The target is a STAS/SEC14 domain-containing protein from Cytophagales.

Target sequence: MILYQKPYLTIEHDESLSCLIQRWKGFATSDQFREGIKQSVLYFEEKKINKLISDTKDFAVVKKDDTDWVASHATPIMVKNGLKYMAFILPTNVFTQVSVNNFKSKADDILQIQYFDDYSKAIHWLSSL

Starting minibinder: SKEEIEEMLEELDKEMDEVEKMYDKAMEAEDVDEDELVELQQMMIALFIMYFVLKIALIAESQ

Predicted structure:
């Protein structure tokens, strides 16, 4: 079910998977990016959702200040409201880079984060939980 | 550890600032080099992921 649709962002809810799906595309200003994230926070507050897909495979850029705001402000609210599993879908070379760096953290107990370069693989992982 | 995470975040913060400046400069160029722009965009997404994950880890270590 499509909950939010802009040229740069589609947000879908998959009820059977209890998953929110963000499909980022092209370019968004900082205001547009943060508005899309705020909508995602509202859906976590309103719905029974514990999984998030963030698909940035075709997205141009995320600025440092927006990244910090998402991590420090928006994400804690989503975790408080049930977020446990998060999949990033990335361009293949970015996926390879982040996988090699082995960014594993003891925080995985509160939010498990995995990386993919293929949407179907992300769905397969989330379906196994 | 919390201290190691904070050190990694400081290093990423500097690198992200530098890449953002390079991206802004590349976008302002009279003749935009699209291969350079794509490379910078991918670097920014990679840095976003690393920074995001470390910030979440720092929050977890603070409890």
């Amino acid at each position: 079910m499509i909950l939010y649709q802009k040229p740069y962002l589609t947000i879908e809810h998959d009820e059977s998977l209890s998953c929110l799906i963000q499909r980022w595309k092209g370019f968004a200003t900082s205001d547009q990016f943060r508005e899309g994230i705020k909508q995602s926070v509202l859906y976590f507050e309103e719905k029974k959702i514990n999984k998030l897909i963030s698909d940035t495979k075709d997205f141009a850029v995320v600025k440092k200040d927006d990244t910090d705001w998402v991590a420090s402000h928006a994400t804690p609210i989503m975790v408080k409201n049930g977020l446990k599993y998060m999949a990033f879908i990335l361009p293949t070379n970015v996926f390879t880079q982040v996988s090699v760096n082995n960014f594993k953290s003891k925080a995985d107990d509160i939010l498990q984060i995995q990386y993919f370069d293929d949407y179907s693989k992300a769905i397969h992982w989330l379906s196994s939980l | 550890s919390k201290e190691e995470i904070e050190e990694m975040l400081e290093e990423l913060d500097k690198e992200m600032d530098e890449v953002e400046k390079m991206y802004d400069k590349a976008m302002e160029a009279e003749d935009v080099d699209e291969d350079e722009l794509v490379e910078l965009q991918q670097m920014m997404i990679a840095l976003f992921i690393m920074y995001f994950v470390l910030k979440i880890a720092l929050i977890a270590e603070s409890q």

All structures and binding outcomes described here were computed, not measured.

## Variant 1

Changing the binder's Asp13 to Asn, Gln42 to Arg, Ile45 to Val and Val53 to Ala loosened its predicted hold on the target. Asn13 kept only a hydrogen bond where Asp13 had formed a salt bridge with target Lys64, and Arg42 lost the hydrogen bond to target Asn93. The smaller Val45 and Ala53 gave up packing against target Val61 and Ile113, respectively. Any of these losses could have contributed, and the starting design remained the incumbent.

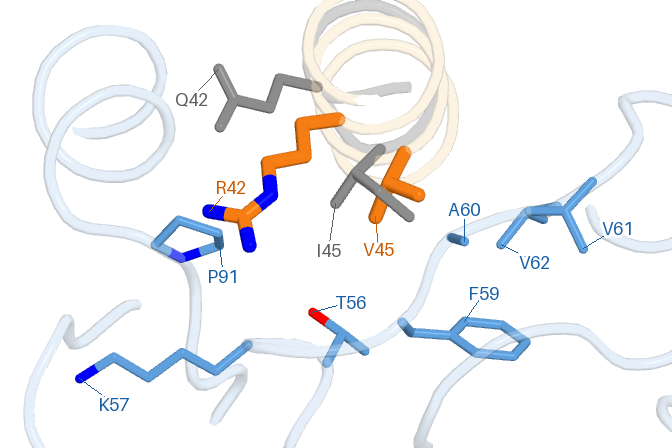
Ile45 to Val and Gln42 to Arg near target Phe59, Val61 and Pro91, with old side chains gray, new ones orange and target residues blue. Each close-up shows one of several predicted models, with close polar atoms joined by dashes; the text counts only contacts that most of the models share.

## Variant 2

Modelling Leu12 to Trp, Tyr23 to Asp, Tyr51 to Ser and Ala57 to Val suggested far poorer binding. The binder could not be placed reliably, so the new contacts were unknown. Tyr23 had rested on target Val61, and Tyr51 on target Thr67 and Asp68, hydrogen-bonding to the latter. Removing both rings was a plausible cause, though untested on its own.

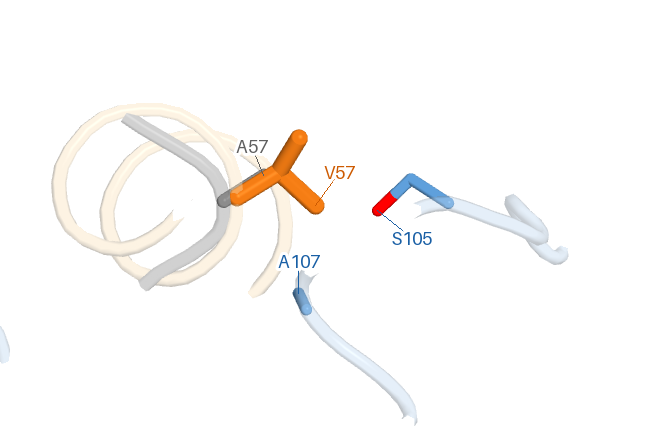
Ala57 to Val beside target Ser105 and Ala107.

## Variant 3

With Leu12 to Asp, Met16 to Phe, Tyr51 to Trp and Ala57 to Asn, predicted affinity fell below the incumbent's. Phe16 added contact with target Val61, Trp51 kept the hydrogen bond to target Asp68, and Asn57 bonded to target Ser105 and Lys106. However, the binder's Glu20 and Asp24 lost their interactions with target Lys63 and the Lys64 backbone, which may have outweighed those gains.

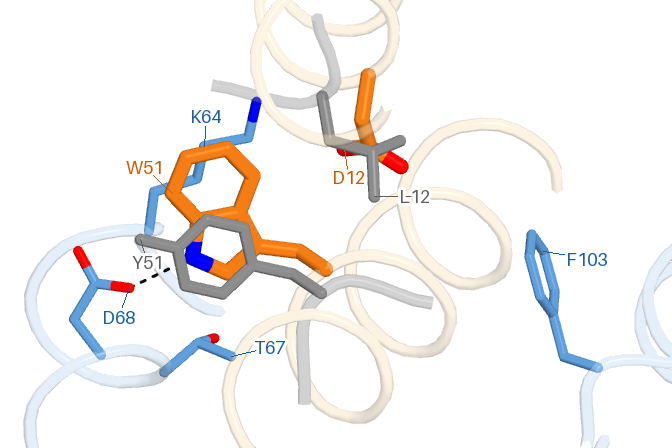
Tyr51 to Trp and Leu12 to Asp, with target Lys64, Thr67, Asp68 and Phe103.

## Variant 4

Relative to the incumbent, Met50 to Leu made the predicted interaction neither stronger nor weaker. Met50, on the binder's second helix, had only grazed target Gln97, Val98 and Asn101, and leucine made no lasting contact. There was apparently little to lose, and the incumbent stayed.

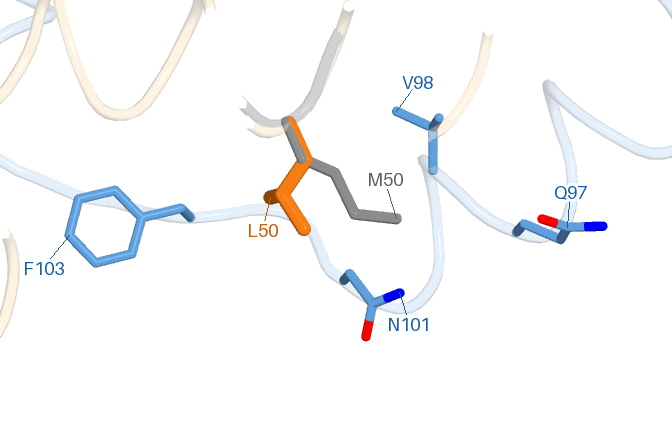
Met50 to Leu near target Gln97, Val98 and Asn101.

## Variant 5

This variant combined Glu20 to Asp, Met50 to Gln, Phe52 to Ile and Val53 to Thr, and its computed grip was looser. Asp20 formed a salt bridge with target Lys63, and Thr53 a hydrogen bond with target Tyr115. But Phe52 had filled a largely hydrophobic pocket lined by the target's Val70, Ala71, Thr75, Met86, Phe88 and Ile113, and isoleucine reached only Val70 and Ala71. That made position 52 the main suspect.

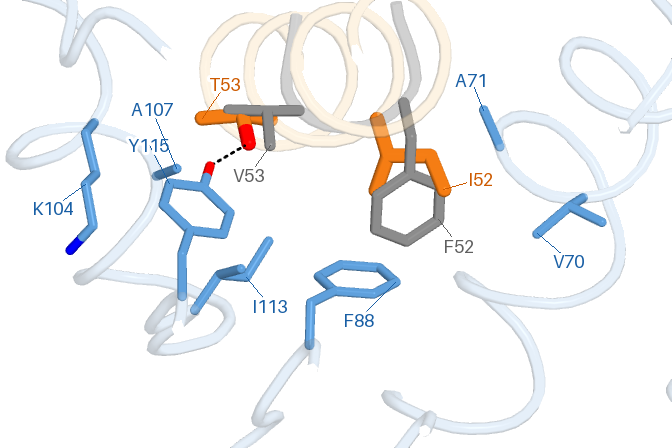
Phe52 to Ile and Val53 to Thr among target Val70, Ala71, Phe88 and Tyr115.

## Variant 6

Evaluating Phe52 to Ile alone pointed to poorer predicted binding. Again the side chain retained the target's helical Val70 and Ala71 but lost Thr75 and the strand residues Met86, Phe88 and Ile113. Isoleucine is hydrophobic, but it appeared too short to span the pocket from helix to sheet.

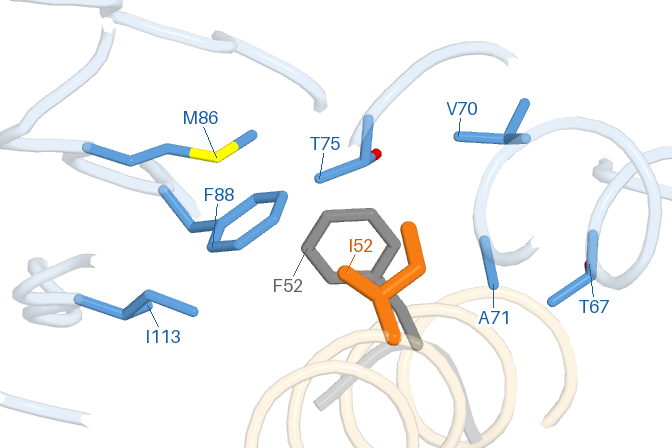
Phe52 to Ile amid target Val70, Ala71, Met86, Phe88 and Ile113.

## Variant 7

With Met16 to Trp on the binder's first helix, predicted affinity rose above the incumbent's. Methionine had lain against target Lys64 alone, whereas the indole also covered target Lys63 and Thr67. Lysines offer long aliphatic stems, and a broad ring probably buried more of that surface. This variant became the incumbent.

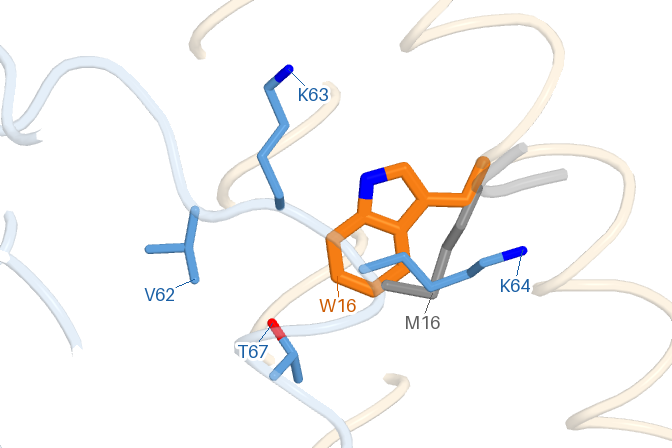
Met16 to Trp beside target Lys63, Lys64 and Thr67.

## Variant 8

Against the new incumbent, Val53 to His left the modelled interaction about as strong. In this background, Val53 had contacted the target's Phe103, Lys104, Ile113 and Tyr115. Histidine kept the packing against Ile113 and hydrogen-bonded to Tyr115, perhaps an even trade of nonpolar for polar contact. It was not carried forward.

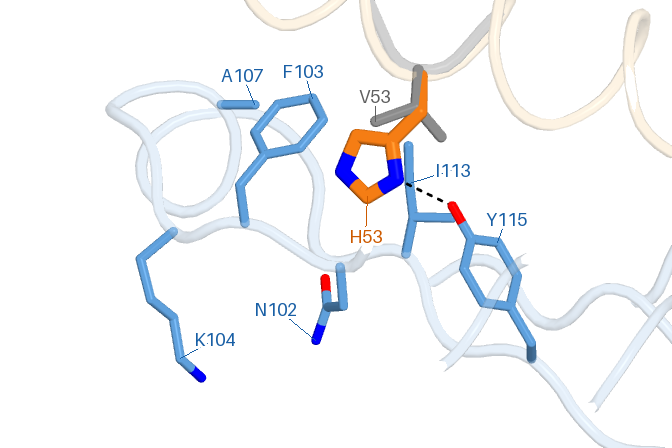
Val53 to His near target Phe103, Lys104, Ile113 and Tyr115.

## Variant 9

The mutations were Tyr23 to Arg, Asp24 to Glu, Met44 to His and Ala60 to Gln, and the predicted hold slackened. Arg23 scarcely reached target Val61, Glu24 lost the salt bridge to target Lys63, and His44 lost contact with that lysine too. Gln60 traded packing against target Ile110 for Ala107 and a hydrogen bond to the Lys106 backbone. Thinner coverage of the target's Val61 to Lys63 loop was a likely contributor.

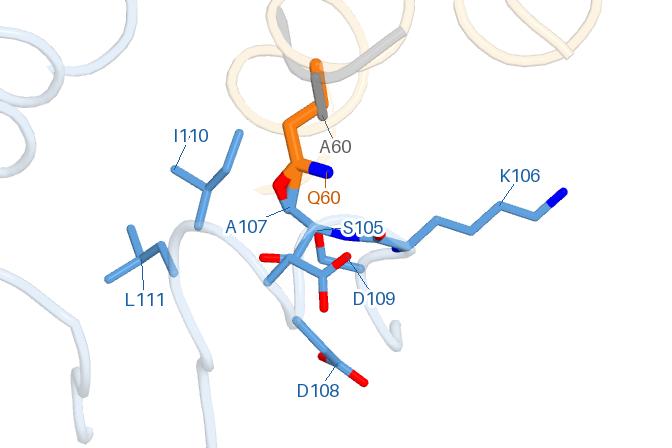
Ala60 to Gln beside target Lys106, Ala107 and Ile110.

## Variant 10

The calculation for Met50 to Gln suggested essentially unchanged binding. Both side chains merely brushed target Val98, with glutamine also skimming target Asn101. As with leucine, this peripheral position seemed to matter little, and methionine stayed.

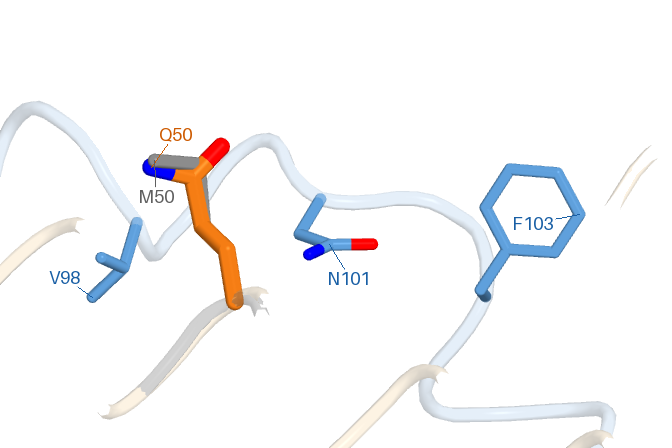
Met50 to Gln near target Val98 and Asn101.

## Variant 11

The variant carrying only Ile45 to Val had lower predicted affinity than the incumbent. Isoleucine had leaned on target Val61, while valine met target Val94 instead, and the binder's neighbouring Met44 lost target Lys63. The extra carbon seemed to help seat the second helix against this loop.

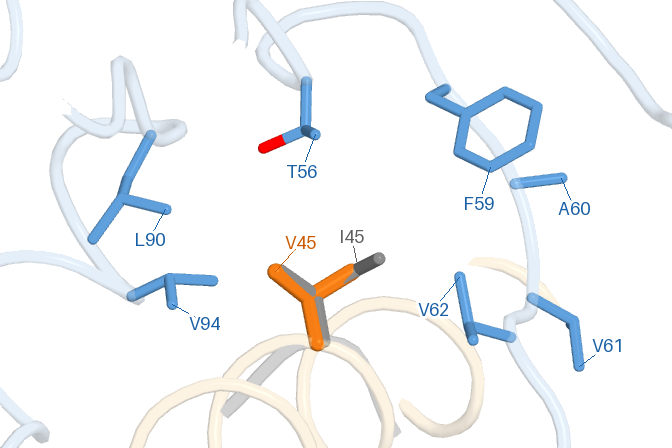
Ile45 to Val with target Phe59, Val61 and Val94.

## Variant 12

Compared with the incumbent, Phe48 to Tyr neither strengthened nor weakened the computed interaction. Both rings nestled against the target's Val62, Thr67 and Phe88, and the hydroxyl added no hydrogen bond across the interface. The shared ring presumably did the work, and Phe48 was retained.

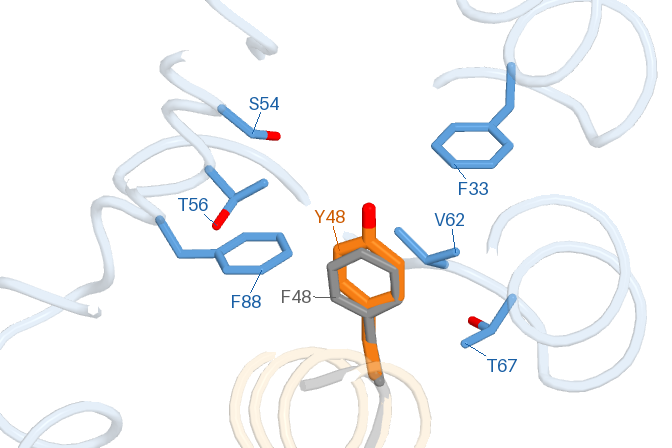
Phe48 to Tyr among target Val62, Thr67 and Phe88.

## Variant 13

Introducing Glu20 to Lys, Ile49 to Met, Phe52 to Arg and Ala57 to Gly made the predicted hold far looser. No trustworthy bound arrangement emerged, so explanations rested on the old contacts. Arginine would have brought charge into the target's pocket around Met86 and Phe88, lysine would have faced target Lys63 and Lys64, and glycine tends to destabilize helices. Their separate effects could not be resolved.

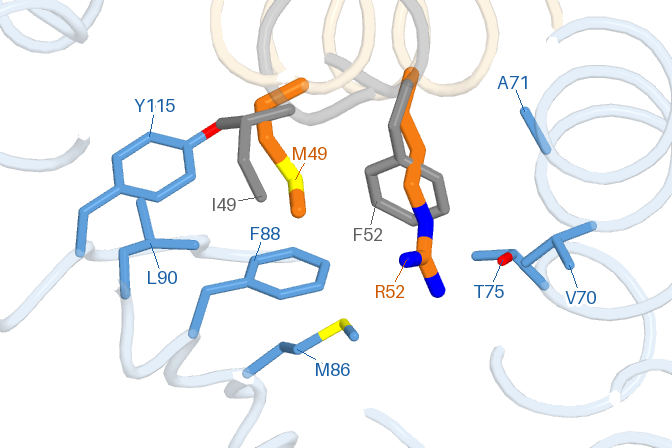
Phe52 to Arg and Ile49 to Met, with target Met86, Phe88, Leu90 and Tyr115.

## Variant 14

Modelling Asp35 to Glu, Ile45 to Leu, Ile49 to Val and Phe52 to Ile indicated poorer binding. Position 35 stayed clear of the target, and Val49 preserved isoleucine's contacts. Leu45 exchanged target Val61 for Thr56, Pro91 and Val94, while Ile52 fell short of target Thr75, Met86 and Ile113. Both shifts echoed earlier single mutations with weaker predicted binding.

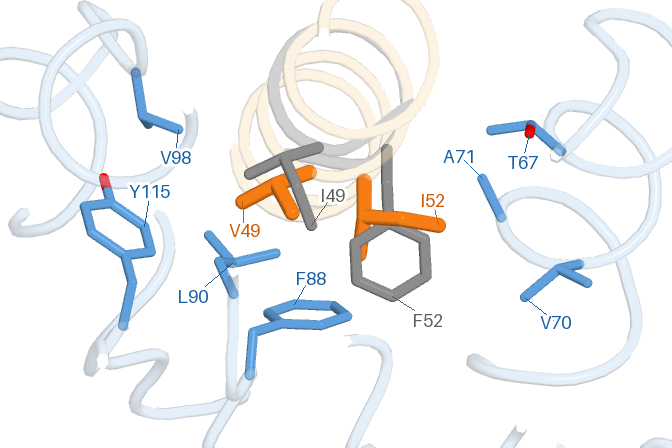
Phe52 to Ile and Ile49 to Val near target Val70, Phe88, Leu90 and Tyr115.

## Variant 15

With Glu20 to Asp, Glu30 to Ala, Ile49 to Val and Val53 to Thr, predicted affinity increased over the incumbent. Val49 still met the target's Phe88, Leu90, Val98 and Tyr115, and its backbone now hydrogen-bonded to that tyrosine. Thr53 also bonded to Tyr115 while keeping valine's packing against target Phe103, Lys104 and Ile113. Asp20 largely withdrew from the target, and position 30, in the binder's loop, stayed out of contact. Satisfying the tyrosine hydroxyl within a well-packed patch may explain the gain, although none of these mutations was tested alone. All four entered the new incumbent.

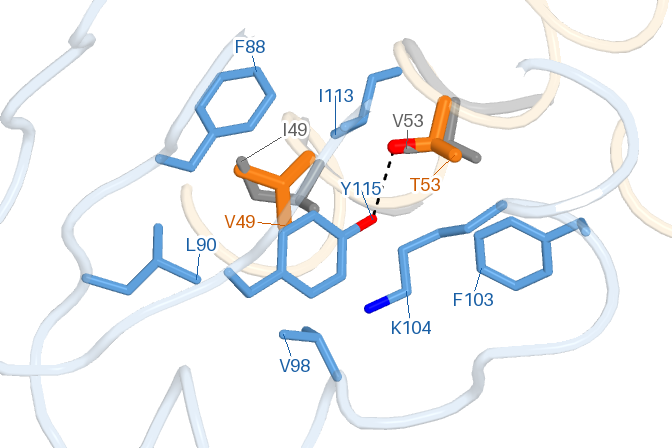
Ile49 to Val and Val53 to Thr around target Phe88, Phe103, Ile113 and Tyr115.

## Variant 16

Relative to this incumbent, Phe52 to Ile made the predicted interaction far weaker. Here the ring had also reached target Leu111. Isoleucine lost that contact along with target Thr75, Met86 and Ile113, gaining only Thr67, and the binder's Ile56 and Ala57 lost target Ala71 and Ala107, respectively. The underfilled pocket seemed to unsettle the next helical turn too.

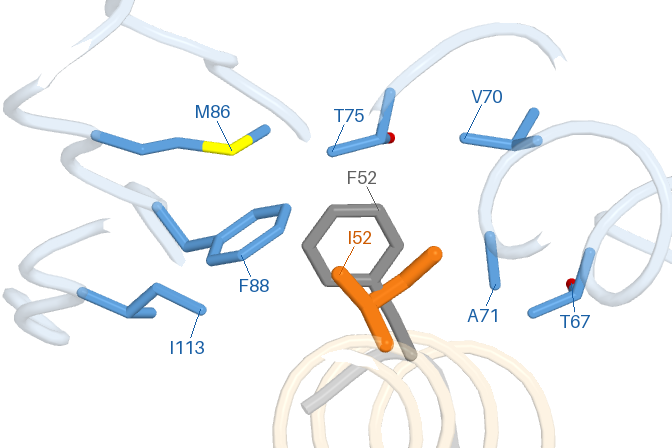
Phe52 to Ile with target Thr67, Thr75, Met86, Phe88 and Ile113.

## Variant 17

The change was Met44 to Gln, and the predicted hold was looser. Both side chains lay against target Val61, so the contacts did not explain the difference. A polar amide may simply suit that hydrophobic neighbour less well.

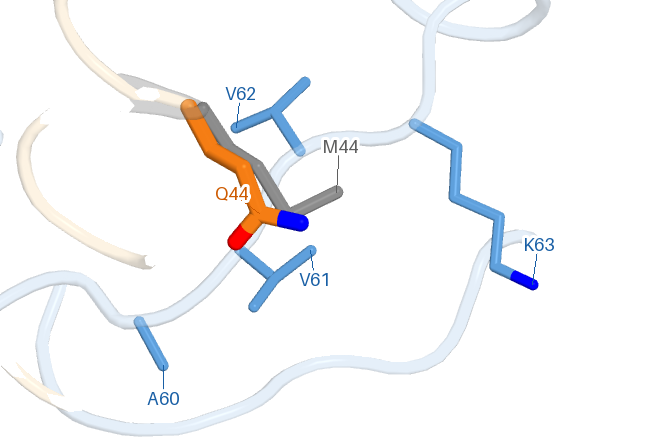
Met44 to Gln beside target Val61 and Lys63.

## What the target wants

The best design was variant 15, predicted to bind far better than the start. It carried Met16 to Trp, Glu20 to Asp, Glu30 to Ala, Ile49 to Val and Val53 to Thr.

Final sequence: SKEEIEEMLEELDKEWDEVDKMYDKAMEAADVDEDELVELQQMMIALFVMYFTLKIALIAESQ

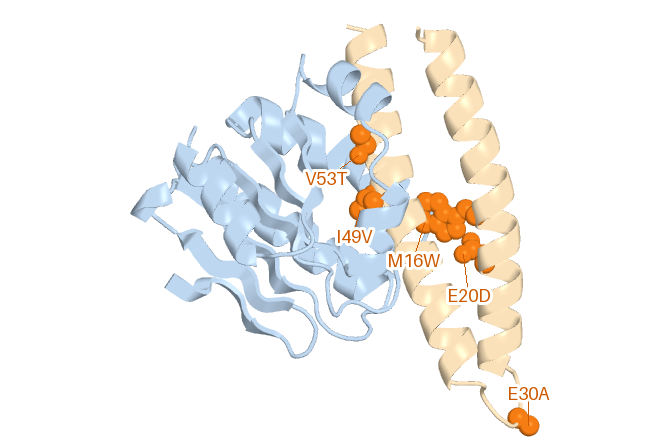
The final complex, with the target pale blue, the binder pale orange and the mutated side chains as orange spheres.

The predictions favored an interface carried mainly by the binder's second helix, with Phe52 filling the pocket between the target's Val70 to Thr75 helix and its sheet. An aromatic ring at binder position 48, either Phe or Tyr, suited target Val62, Thr67 and Phe88. Val49 and Thr53, introduced together with other mutations, combined compact packing with hydrogen bonds to target Tyr115. Beside the target's Phe59 to Val61 loop, isoleucine was preferred to valine at binder position 45, and methionine to glutamine at 44, whereas position 50 was tolerant.

On the first helix, the predictions favored Trp16 across target Lys63, Lys64 and Thr67. The binder's Asp13 and Asp17 paired with target Lys64, and its Tyr51 and Lys55 met target Asp68, although their individual worth was not isolated. The clearest things to avoid were shrinking Phe52 or Ile45 and making position 44 polar. On less direct evidence, the predictions also argued against putting charge into the Phe52 pocket, facing the target's lysines with another positive residue, or stripping the rings from Tyr23 and Tyr51.